# Editing a nanobody against a Flavobacteriia adhesin head protein

The target is a putative auto-transporter adhesin head GIN domain-containing protein from Flavobacteriia.

Target sequence: MKKLTLLLILFSATLFAQEPITTKLGDFNTVKVFNGLTVELKKSSGSKIEISGSQAEDVSVINSDGILKIRLKFPESFIAEDVKIVLHYAHDIAVLDANEGASIVSDEAIKQQHLEVRTQEGAKIKLDIDTKYLSVKSVSGGIISLTGVTESQTVEATTGGIYSAYGLQSKQAVVTSASGANVEVKASELLDANVRFGGSIYYKGTPEVLKTKIMIGGTIKDKN

Starting nanobody, numbered sequentially rather than by an antibody scheme: QVQLQESGGGLVQAGGSLRLSCAASERTFDIAVVGWFRQAPGREREFLAQIFWFGGRTYYAESVKDRTTISRDNAKNTVYLEMNNLNADDTGIYFCAAKLNVLTPGRGPKAYWGQGTQVTVSS

Folding the sequences together gives this model.
């Protein structure tokens, strides 16, 4: 009984618990993710990346002058089907940039003074944040969803980019939406909203100063 | 669940062309990328091309890039594969696949595969 039970436990462990490839990383302040990969961020005392799943060896991680690029060794996004990536960061990440259907997520709030978030080509970023200065860029069908708090945000969404941030409390928001992009924001002190070429900006809050400009079609609308 | 339906297979003359369609079901707003693959008898499945649903960036396998085009029609929820100058080595079952861009932590999004369509190249 004990020997058979131990064998079953070992057999089960080998079927489910593939050891992750763990790589210690140097310092980085910019993260770029590609090729449909999903990266989970986790605050830790040391910078490292954990990659697991049957295709873990097909993931390339290169840190060049503080720019961390996470992609497939060949750009065949369907290889990433069985890959799990956890990026441990020890220092503030200035730029999070998801490309080519990639995703960046975190179960924890990102707490830091400055943050820039970028998506393009159907990529997604979803975060809870606590920042002072926020920059957002969503293009080419990229999606950014933010909750939490910031003092000041600058937002650019173009070419069908989507920014969903009613759940982000901000004092000041400077927003451009163009080429069929869709922006949802909340601002309490200042909203400077500029729409071009059929972009849309929907806002909540009661900003003390509201500046609006619509050029060549588009919508700016109070959604309180 | 996304469901994919390939069409446009059949018998093709050597030196001819094919145009395959991959129609996606009603969940297309979650699609990140669509790819085409093929499997010849006795061989492993081979990647041919992929296209991102938004932005339309494409990637091609080196072996076919000179004669292959992948394209999309978002209004019809359909991705197309065109391949010219066919030969007997192009005979096989052609599959489309889609990956969804969902915000699930951990493993990357799973691919959803069509049932495949047979292409047979005759001399």
């Amino acid at each position: 009984m004990k020997k058979l039970t131990l064998l079953l436990i070992l057999f089960s462990a080998t079927l489910f618990a593939q050891e992750p490839i763990t790589t210690k990383l140097g310092d980085f302040n910019t993260v770029k993710v590609f090729n449909g990969l999903t990266v989970e961020l986790k605050k830790s005392s040391g910078s490292k990346i954990e990659i697991s799943g049957s295709q873990a060896e097909d993931v390339s991680v290169i840190n060049s002058d503080g720019i961390l690029k996470i992609r497939l060794k060949f750009p065949e996004s369907f290889i990433a089907e069985d890959v799990k990536i956890v990026l441990h960061y020890a220092h503030d990440i200035a730029v999070l940039d998801a490309n080519e259907g990639a995703s960046i997520v975190s179960d924890e709030a990102i707490k830091q003074q400055h943050l820039e978030v970028r998506t393009q080509e159907g990529a997604k970023i979803k975060l809870d944040i606590d920042t002072k200065y926020l920059s957002v860029k969503s293009v080419s069908g990229g999606i950014i969803s933010l909750t939490g708090v910031t003092e000041s945000q600058t937002v650019e969404a173009t070419t069908g980019g989507i920014y969903s941030a009613y759940g982000l409390q901000s004092k000041q928001a400077v927003v451009t939406s163009a080429s069929g992009a869709n922006v949802e924001v909340k601002a309490s002190e200042l909203l400077d909203a500029n729409v071009r070429f059929g972009g849309s900006i929907y806002y909540k809050g009661t900003p003390e100063v509201l500046k609006t400009k619509i050029m060549i079609g588009g919508t700016i609308k109070d959604k309180n | 669940q996304v469901q994919l339906q390939e069409s446009g297979g059949g018998l093709v003359q050597a030196g001819g062309s094919l145009r395959l369609s991959c129609a996606a079901s009603e969940r297309t707003f979650d699609i990140a990328v669509v790819g085409w693959f093929r499997q010849a008898p006795g061989r492993e499945r081979e990647f041919l091309a992929q296209i991102f649903w938004f932005g339309g960036r494409t990637y091609y396998a080196e072996s076919v890039k000179d004669r292959t085009t992948i394209s999309r029609d978002n209004a019809k929820n359909t991705v197309y594969l065109e391949m010219n100058n066919l030969n007997a080595d192009d005979t096989g079952i052609y599959f489309c696949a889609a990956k969804l861009n969902v915000l699930t932590p951990g493993r990357g999004p799973k691919a959803y595969w069509g049932q495949g369509t047979q292409v047979t190249v005759s001399s």

All structures and outcomes here are computed predictions, not laboratory measurements.

## Mutant 1

What does p.Val33Glu/p.Leu103Ile do to the starting binder?

Result: It ranks worse, so the start remains the running best. Val33 in CDR1 lay against target Phe78, and Leu103 in CDR3 against target Val105, Lys124 and Lys126. The mutant cannot be placed reliably. A charge beside an aromatic ring may be costly, though the altered branching at 103 could also matter.

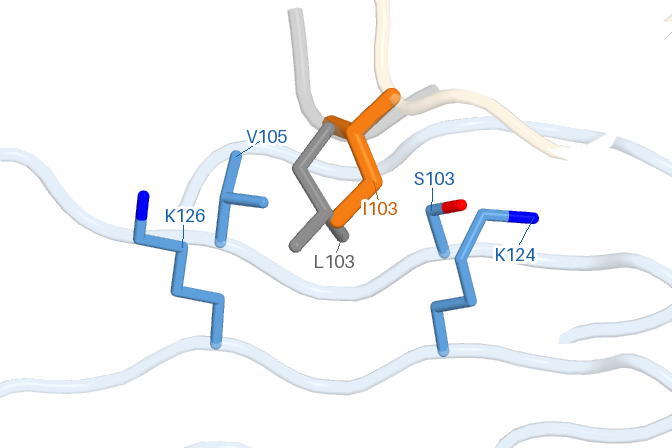
Binder edit p.Leu103Ile, old side chain gray and new orange, with target Val105, Lys124 and Lys126 in blue. The close-ups each come from a single predicted structure, whose polar contacts are dashed; only those that persist from model to model count as bonds in the text.

## Mutant 2

How does p.Gly35Phe/p.Asn101Gln fare?

Result: Predicted binding is greatly reduced. Binder Gly35 grazed target Phe78, while Asn101 in CDR3 hydrogen-bonded to target Gly122 and Lys124. Both edits add bulk, but with no trustworthy model of the complex, crowding is only a guess.

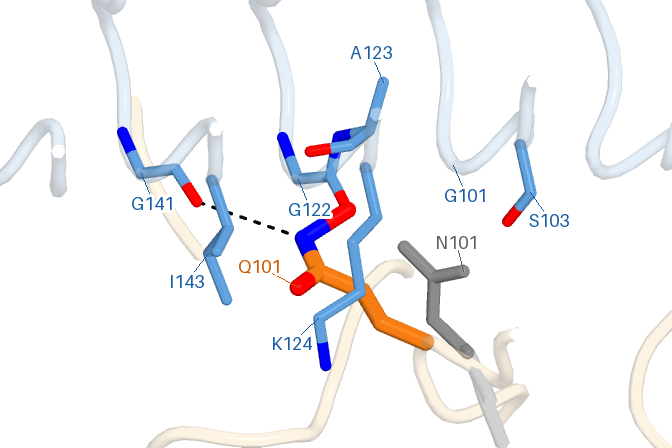
Binder edit p.Asn101Gln with target Gly101, Gly122 and Lys124.

## Mutant 3

What follows from p.Lys99Arg/p.Leu100Val/p.Pro109Ser, all in CDR3?

Result: This mutant ranks far better and becomes the running best. Binder Lys99 bonded to the backbone of target Ser77. In a shifted pose, Arg99 bonds to the backbone of target Glu81 and rests against Gly36 and Phe78. Binder Val100 only brushes target Gly36.

Where binder Pro109 made glancing contacts, Ser109 hydrogen-bonds to the backbones of target Thr38 and Val83. Serine supplies a hydroxyl and a backbone NH that proline lacks, which plausibly suits these strands, although no edit can be credited alone.

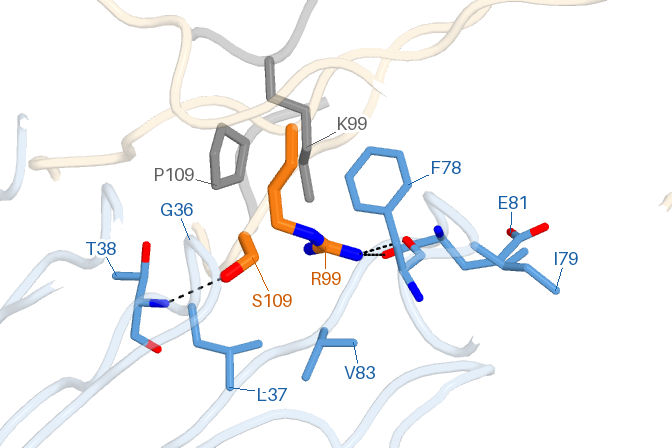
Binder edits p.Lys99Arg/p.Pro109Ser with target Gly36, Thr38, Phe78, Glu81 and Val83.

## Mutant 4

Where does p.Asp30Glu/p.Ala32Val/p.Phe54Leu land?

Result: It scores below the running best. Binder Asp30 formed a salt bridge with target Lys124, but Glu30 finds no lasting partner despite keeping the charge. Binder Val32 meets target Gly101 as alanine did, and Leu54 trades target Glu121 and Gly141 for Ser140. The pose shifts and binder Leu103 leaves target Val105 and Lys124, which may add to the cost.

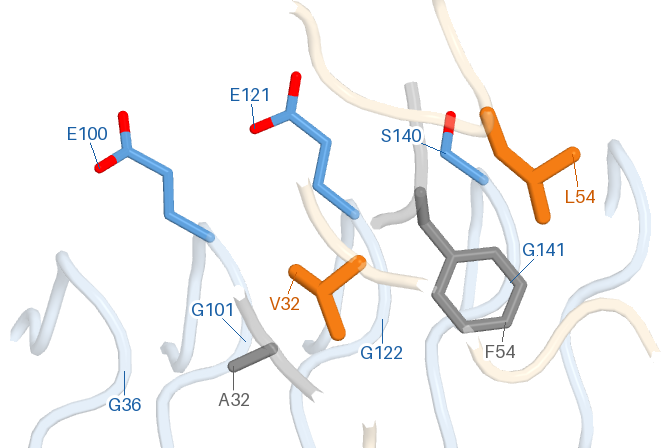
Binder edits p.Ala32Val/p.Phe54Leu with target Gly101, Glu121, Ser140 and Gly141.

## Mutant 5

What is the effect of p.Asn101Ser/p.Ala111Val in CDR3?

Result: The modelled interaction gets much stronger, and both edits are carried forward. Binder Asn101 bonded to target Gly101 and Ser103, whereas Ser101 bonds through its backbone to target Lys124. Binder Ala111 sat on target Ala80, and Val111 reaches target Phe78 and Glu81. The smaller serine may let the loop settle while valine covers more of the aromatic ring.

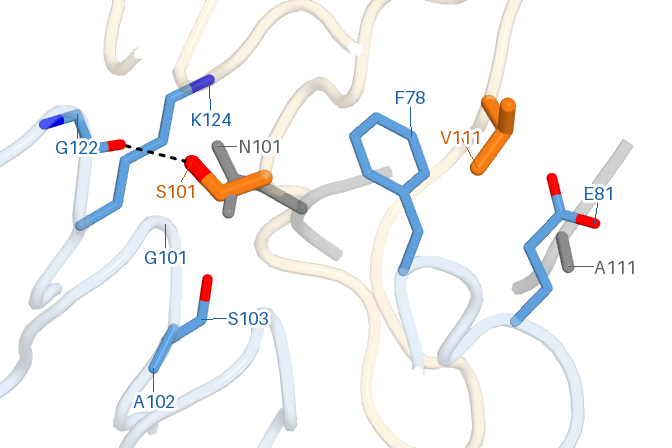
Binder edits p.Asn101Ser/p.Ala111Val with target Phe78, Glu81, Ser103 and Lys124.

## Mutant 6

How does p.Asp30Tyr/p.Ser101Lys compare?

Result: It is expected to be a much weaker binder and is dropped. Binder Asp30 and Ser101 both engaged target Lys124, through a salt bridge and a backbone hydrogen bond respectively. No dependable pose emerges, but removing an acid and adding a long cation near that lysine seems unfavorable.

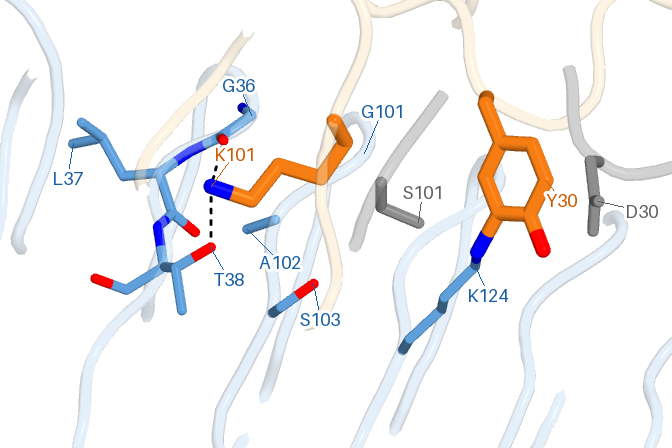
Binder edits p.Asp30Tyr/p.Ser101Lys with target Gly101, Ser103 and Lys124.

## Mutant 7

What happens with p.Arg99Val/p.Ser101Asn?

Result: The mutant ranks far worse than the running best. Binder position 99 switches from target Gly36 to Phe78, while binder Val111 loses that ring. Binder Asn101 replaces serine's link to target Lys124 with bonds to Thr38, Gly101 and Ser103. Extra hydrogen bonds evidently do not guarantee a better prediction.

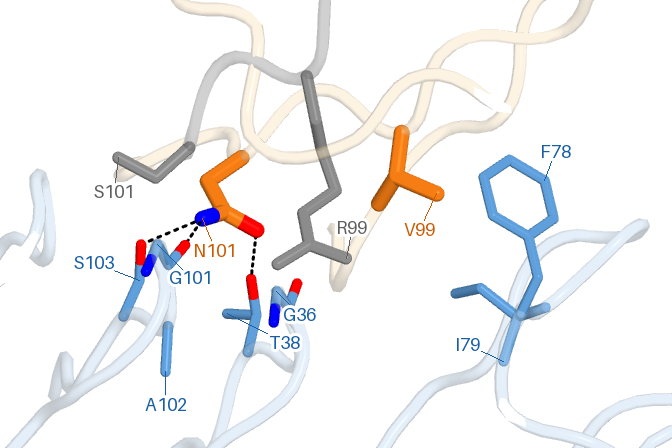
Binder edits p.Arg99Val/p.Ser101Asn with target Gly36, Thr38, Phe78 and Ser103.

## Mutant 8

And what of p.Phe54Gly/p.Ser101Asn/p.Thr104Asn?

Result: Predicted binding falls sharply. Binder position 54 only skims the target before and after, and 104 has no stable contact either way. Binder Asn101 again gives up the bond to target Lys124 for bonds to Gly101 and Ser103. Its presence in two large losses makes it a suspect, though it never changes alone.

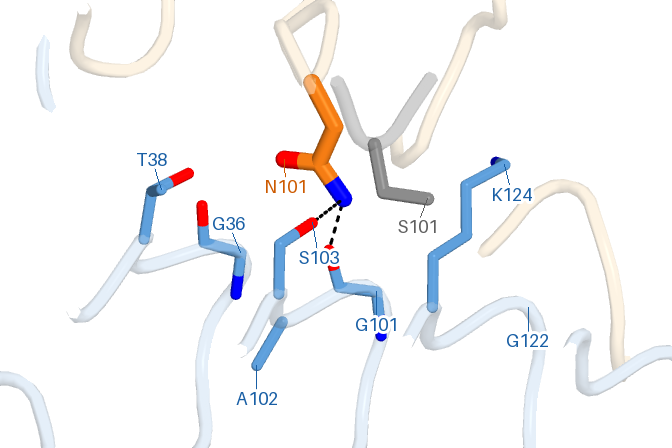
Binder edit p.Ser101Asn with target Gly101, Ser103 and Lys124.

## Mutant 9

Which way does p.Phe54Val/p.Lys110Arg move the design?

Result: Predicted binding is improved, making this the running best. In CDR2, Phe54 only grazed target Glu121, whereas Val54 nestles against target Glu121 and Gly122. In CDR3, Lys110 brushed target Glu81, and Arg110 lies against target Asp82. Binder Phe29 also gains target Lys124 and Ile143. Compact valine may fit the target's loop better, and arginine may suit the acidic patch, but their shares cannot be separated.

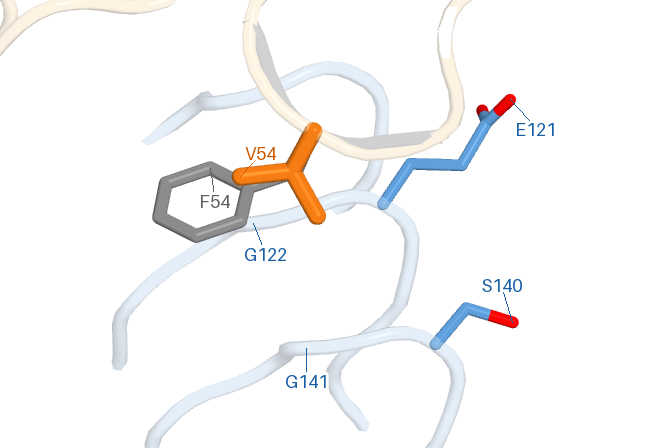
Binder edit p.Phe54Val, with the old binder laid onto the new pose, beside target Glu121 and Gly122.

## Mutant 10

What does p.Gly35Ser/p.Arg99Ile bring?

Result: The modelled interaction gets much weaker. Binder Arg99 bonded to the backbones of target Ser77, Ile79 and Ala80, while isoleucine, whose side chain cannot donate hydrogen bonds, merely leans on Ile79. Binder Ser35 makes no lasting contact, and binder Val33 loses target Ser77 and Phe78. A loosened hold on this loop probably explains the loss.

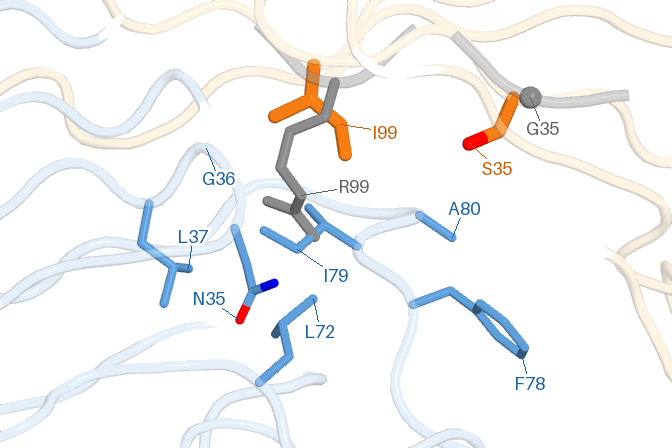
Binder edits p.Gly35Ser/p.Arg99Ile with target Phe78, Ile79 and Ala80.

## Mutant 11

How does p.Tyr59Asn/p.Gly108Val rank?

Result: It scores far below the running best. Tyr59 in CDR2 rested on target Pro75, a contact the shorter asparagine loses. Binder Gly108 bonded through its backbone to target Thr38, while Val108 instead presses on target Asp82, Val83 and Lys84. Binder Gln50 and Arg99 lose their bonds to target Ser77, suggesting that the disturbance spreads.

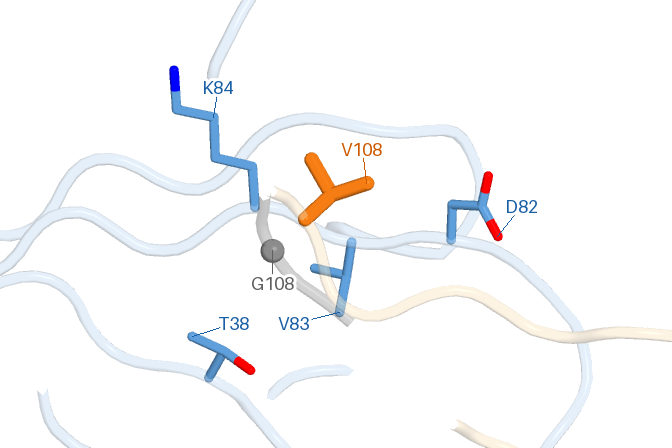
Binder edit p.Gly108Val with target Thr38, Asp82, Val83 and Lys84.

## Mutant 12

What comes of p.Arg99Lys/p.Ser109Thr?

Result: Predicted binding is reduced. Binder Lys99 keeps the charge but bonds to the backbone of target Asn35 instead of Ser77, Ile79 and Ala80. Binder Thr109 retains serine's backbone pairing with target Val83 and adds a bond to Thr38. Losing arginine's broad hydrogen-bonding group seems the likelier cause.

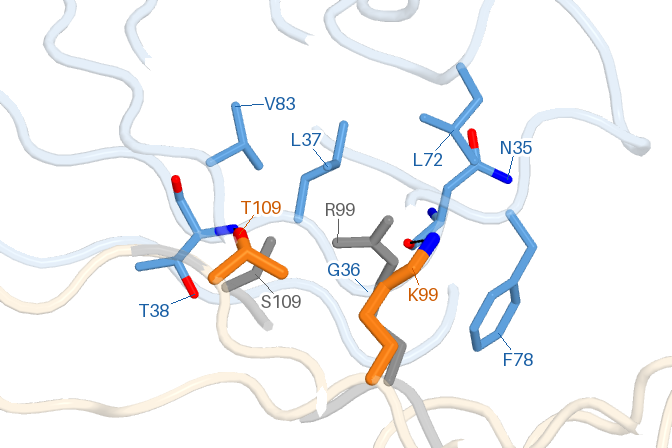
Binder edits p.Arg99Lys/p.Ser109Thr with target Asn35, Thr38, Phe78 and Val83.

## Mutant 13

Where does p.Val34Leu/p.Gly106Ser stand?

Result: It ranks worse. Binder position 34 still grazes target Phe78, and 106 keeps its backbone bond to target Glu40, so the local contacts do not explain the outcome. Elsewhere, binder Phe29 loses its packing against target Lys124 and Ile143, hinting at an indirect effect.

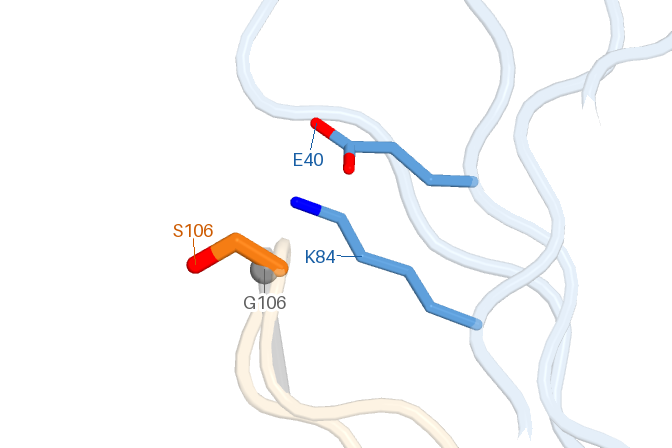
Binder edit p.Gly106Ser with target Glu40 and Lys84.

## Mutant 14

How does the design respond to p.Gly35Leu/p.Leu103Asn/p.Pro105Ser?

Result: A much weaker binder is expected. Binder Leu103 and Pro105 both covered target Val105, and binder Gly35 lay at the edge of target Phe78. The new pose is too uncertain to read. Polar replacements may forfeit hydrophobic packing, and leucine at 35 may cause crowding.

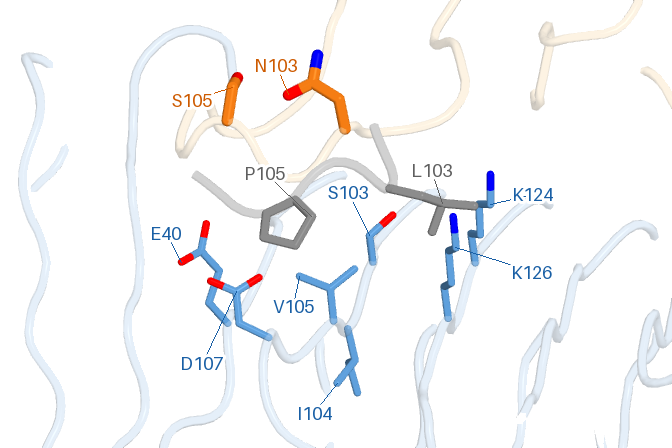
Binder edits p.Leu103Asn/p.Pro105Ser with target Val105, Asp107, Lys124 and Lys126.

## What the target wants

The overall best is mutant 9, which ranks far better than the start and has a confidently predicted interface. It carries p.Phe54Val/p.Lys99Arg/p.Leu100Val/p.Asn101Ser/p.Pro109Ser/p.Lys110Arg/p.Ala111Val.

Final sequence: QVQLQESGGGLVQAGGSLRLSCAASERTFDIAVVGWFRQAPGREREFLAQIFWVGGRTYYAESVKDRTTISRDNAKNTVYLEMNNLNADDTGIYFCAARVSVLTPGRGSRVYWGQGTQVTVSS

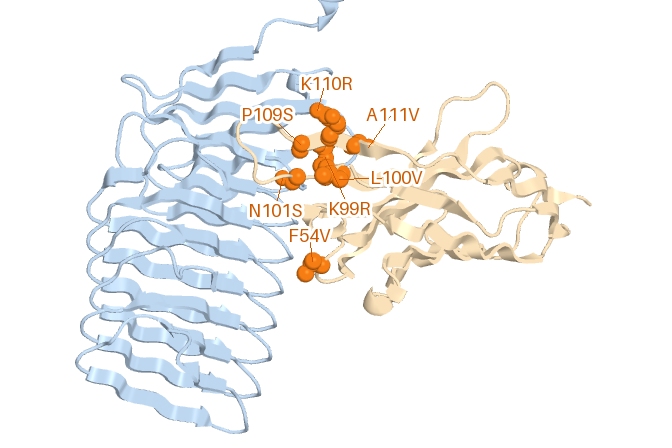
The whole final complex, target pale blue and binder pale orange, with side chains that differ from the start as orange spheres.

Because edits always come in groups, preferences at single positions are inferences. The predictions favor a largely hydrophobic cradle for target Phe78, built from binder Val33, Phe37, Phe47, Ala97 and Val111. Binder Gln50 and Arg99 hydrogen-bond to the surrounding loop's backbone, and Tyr59 covers target Pro75.

Along the target's strands, they favor small CDR3 residues that hydrogen-bond: serine at 101 and 109, and glycine at 106 and 108. Nonpolar binder Leu103 and Pro105 cover target Val105. Around the target's acids, the preferred binder has Arg57 pairing with target Glu100 and Glu121, a compact Val54 beside Glu121, and Arg110 against target Asp82.

In the binder, the predictions argue against a charge at 33, a side chain at 35 or 108, replacing Arg99, enlarging Ser101, and putting small polar residues at 59, 103 or 105.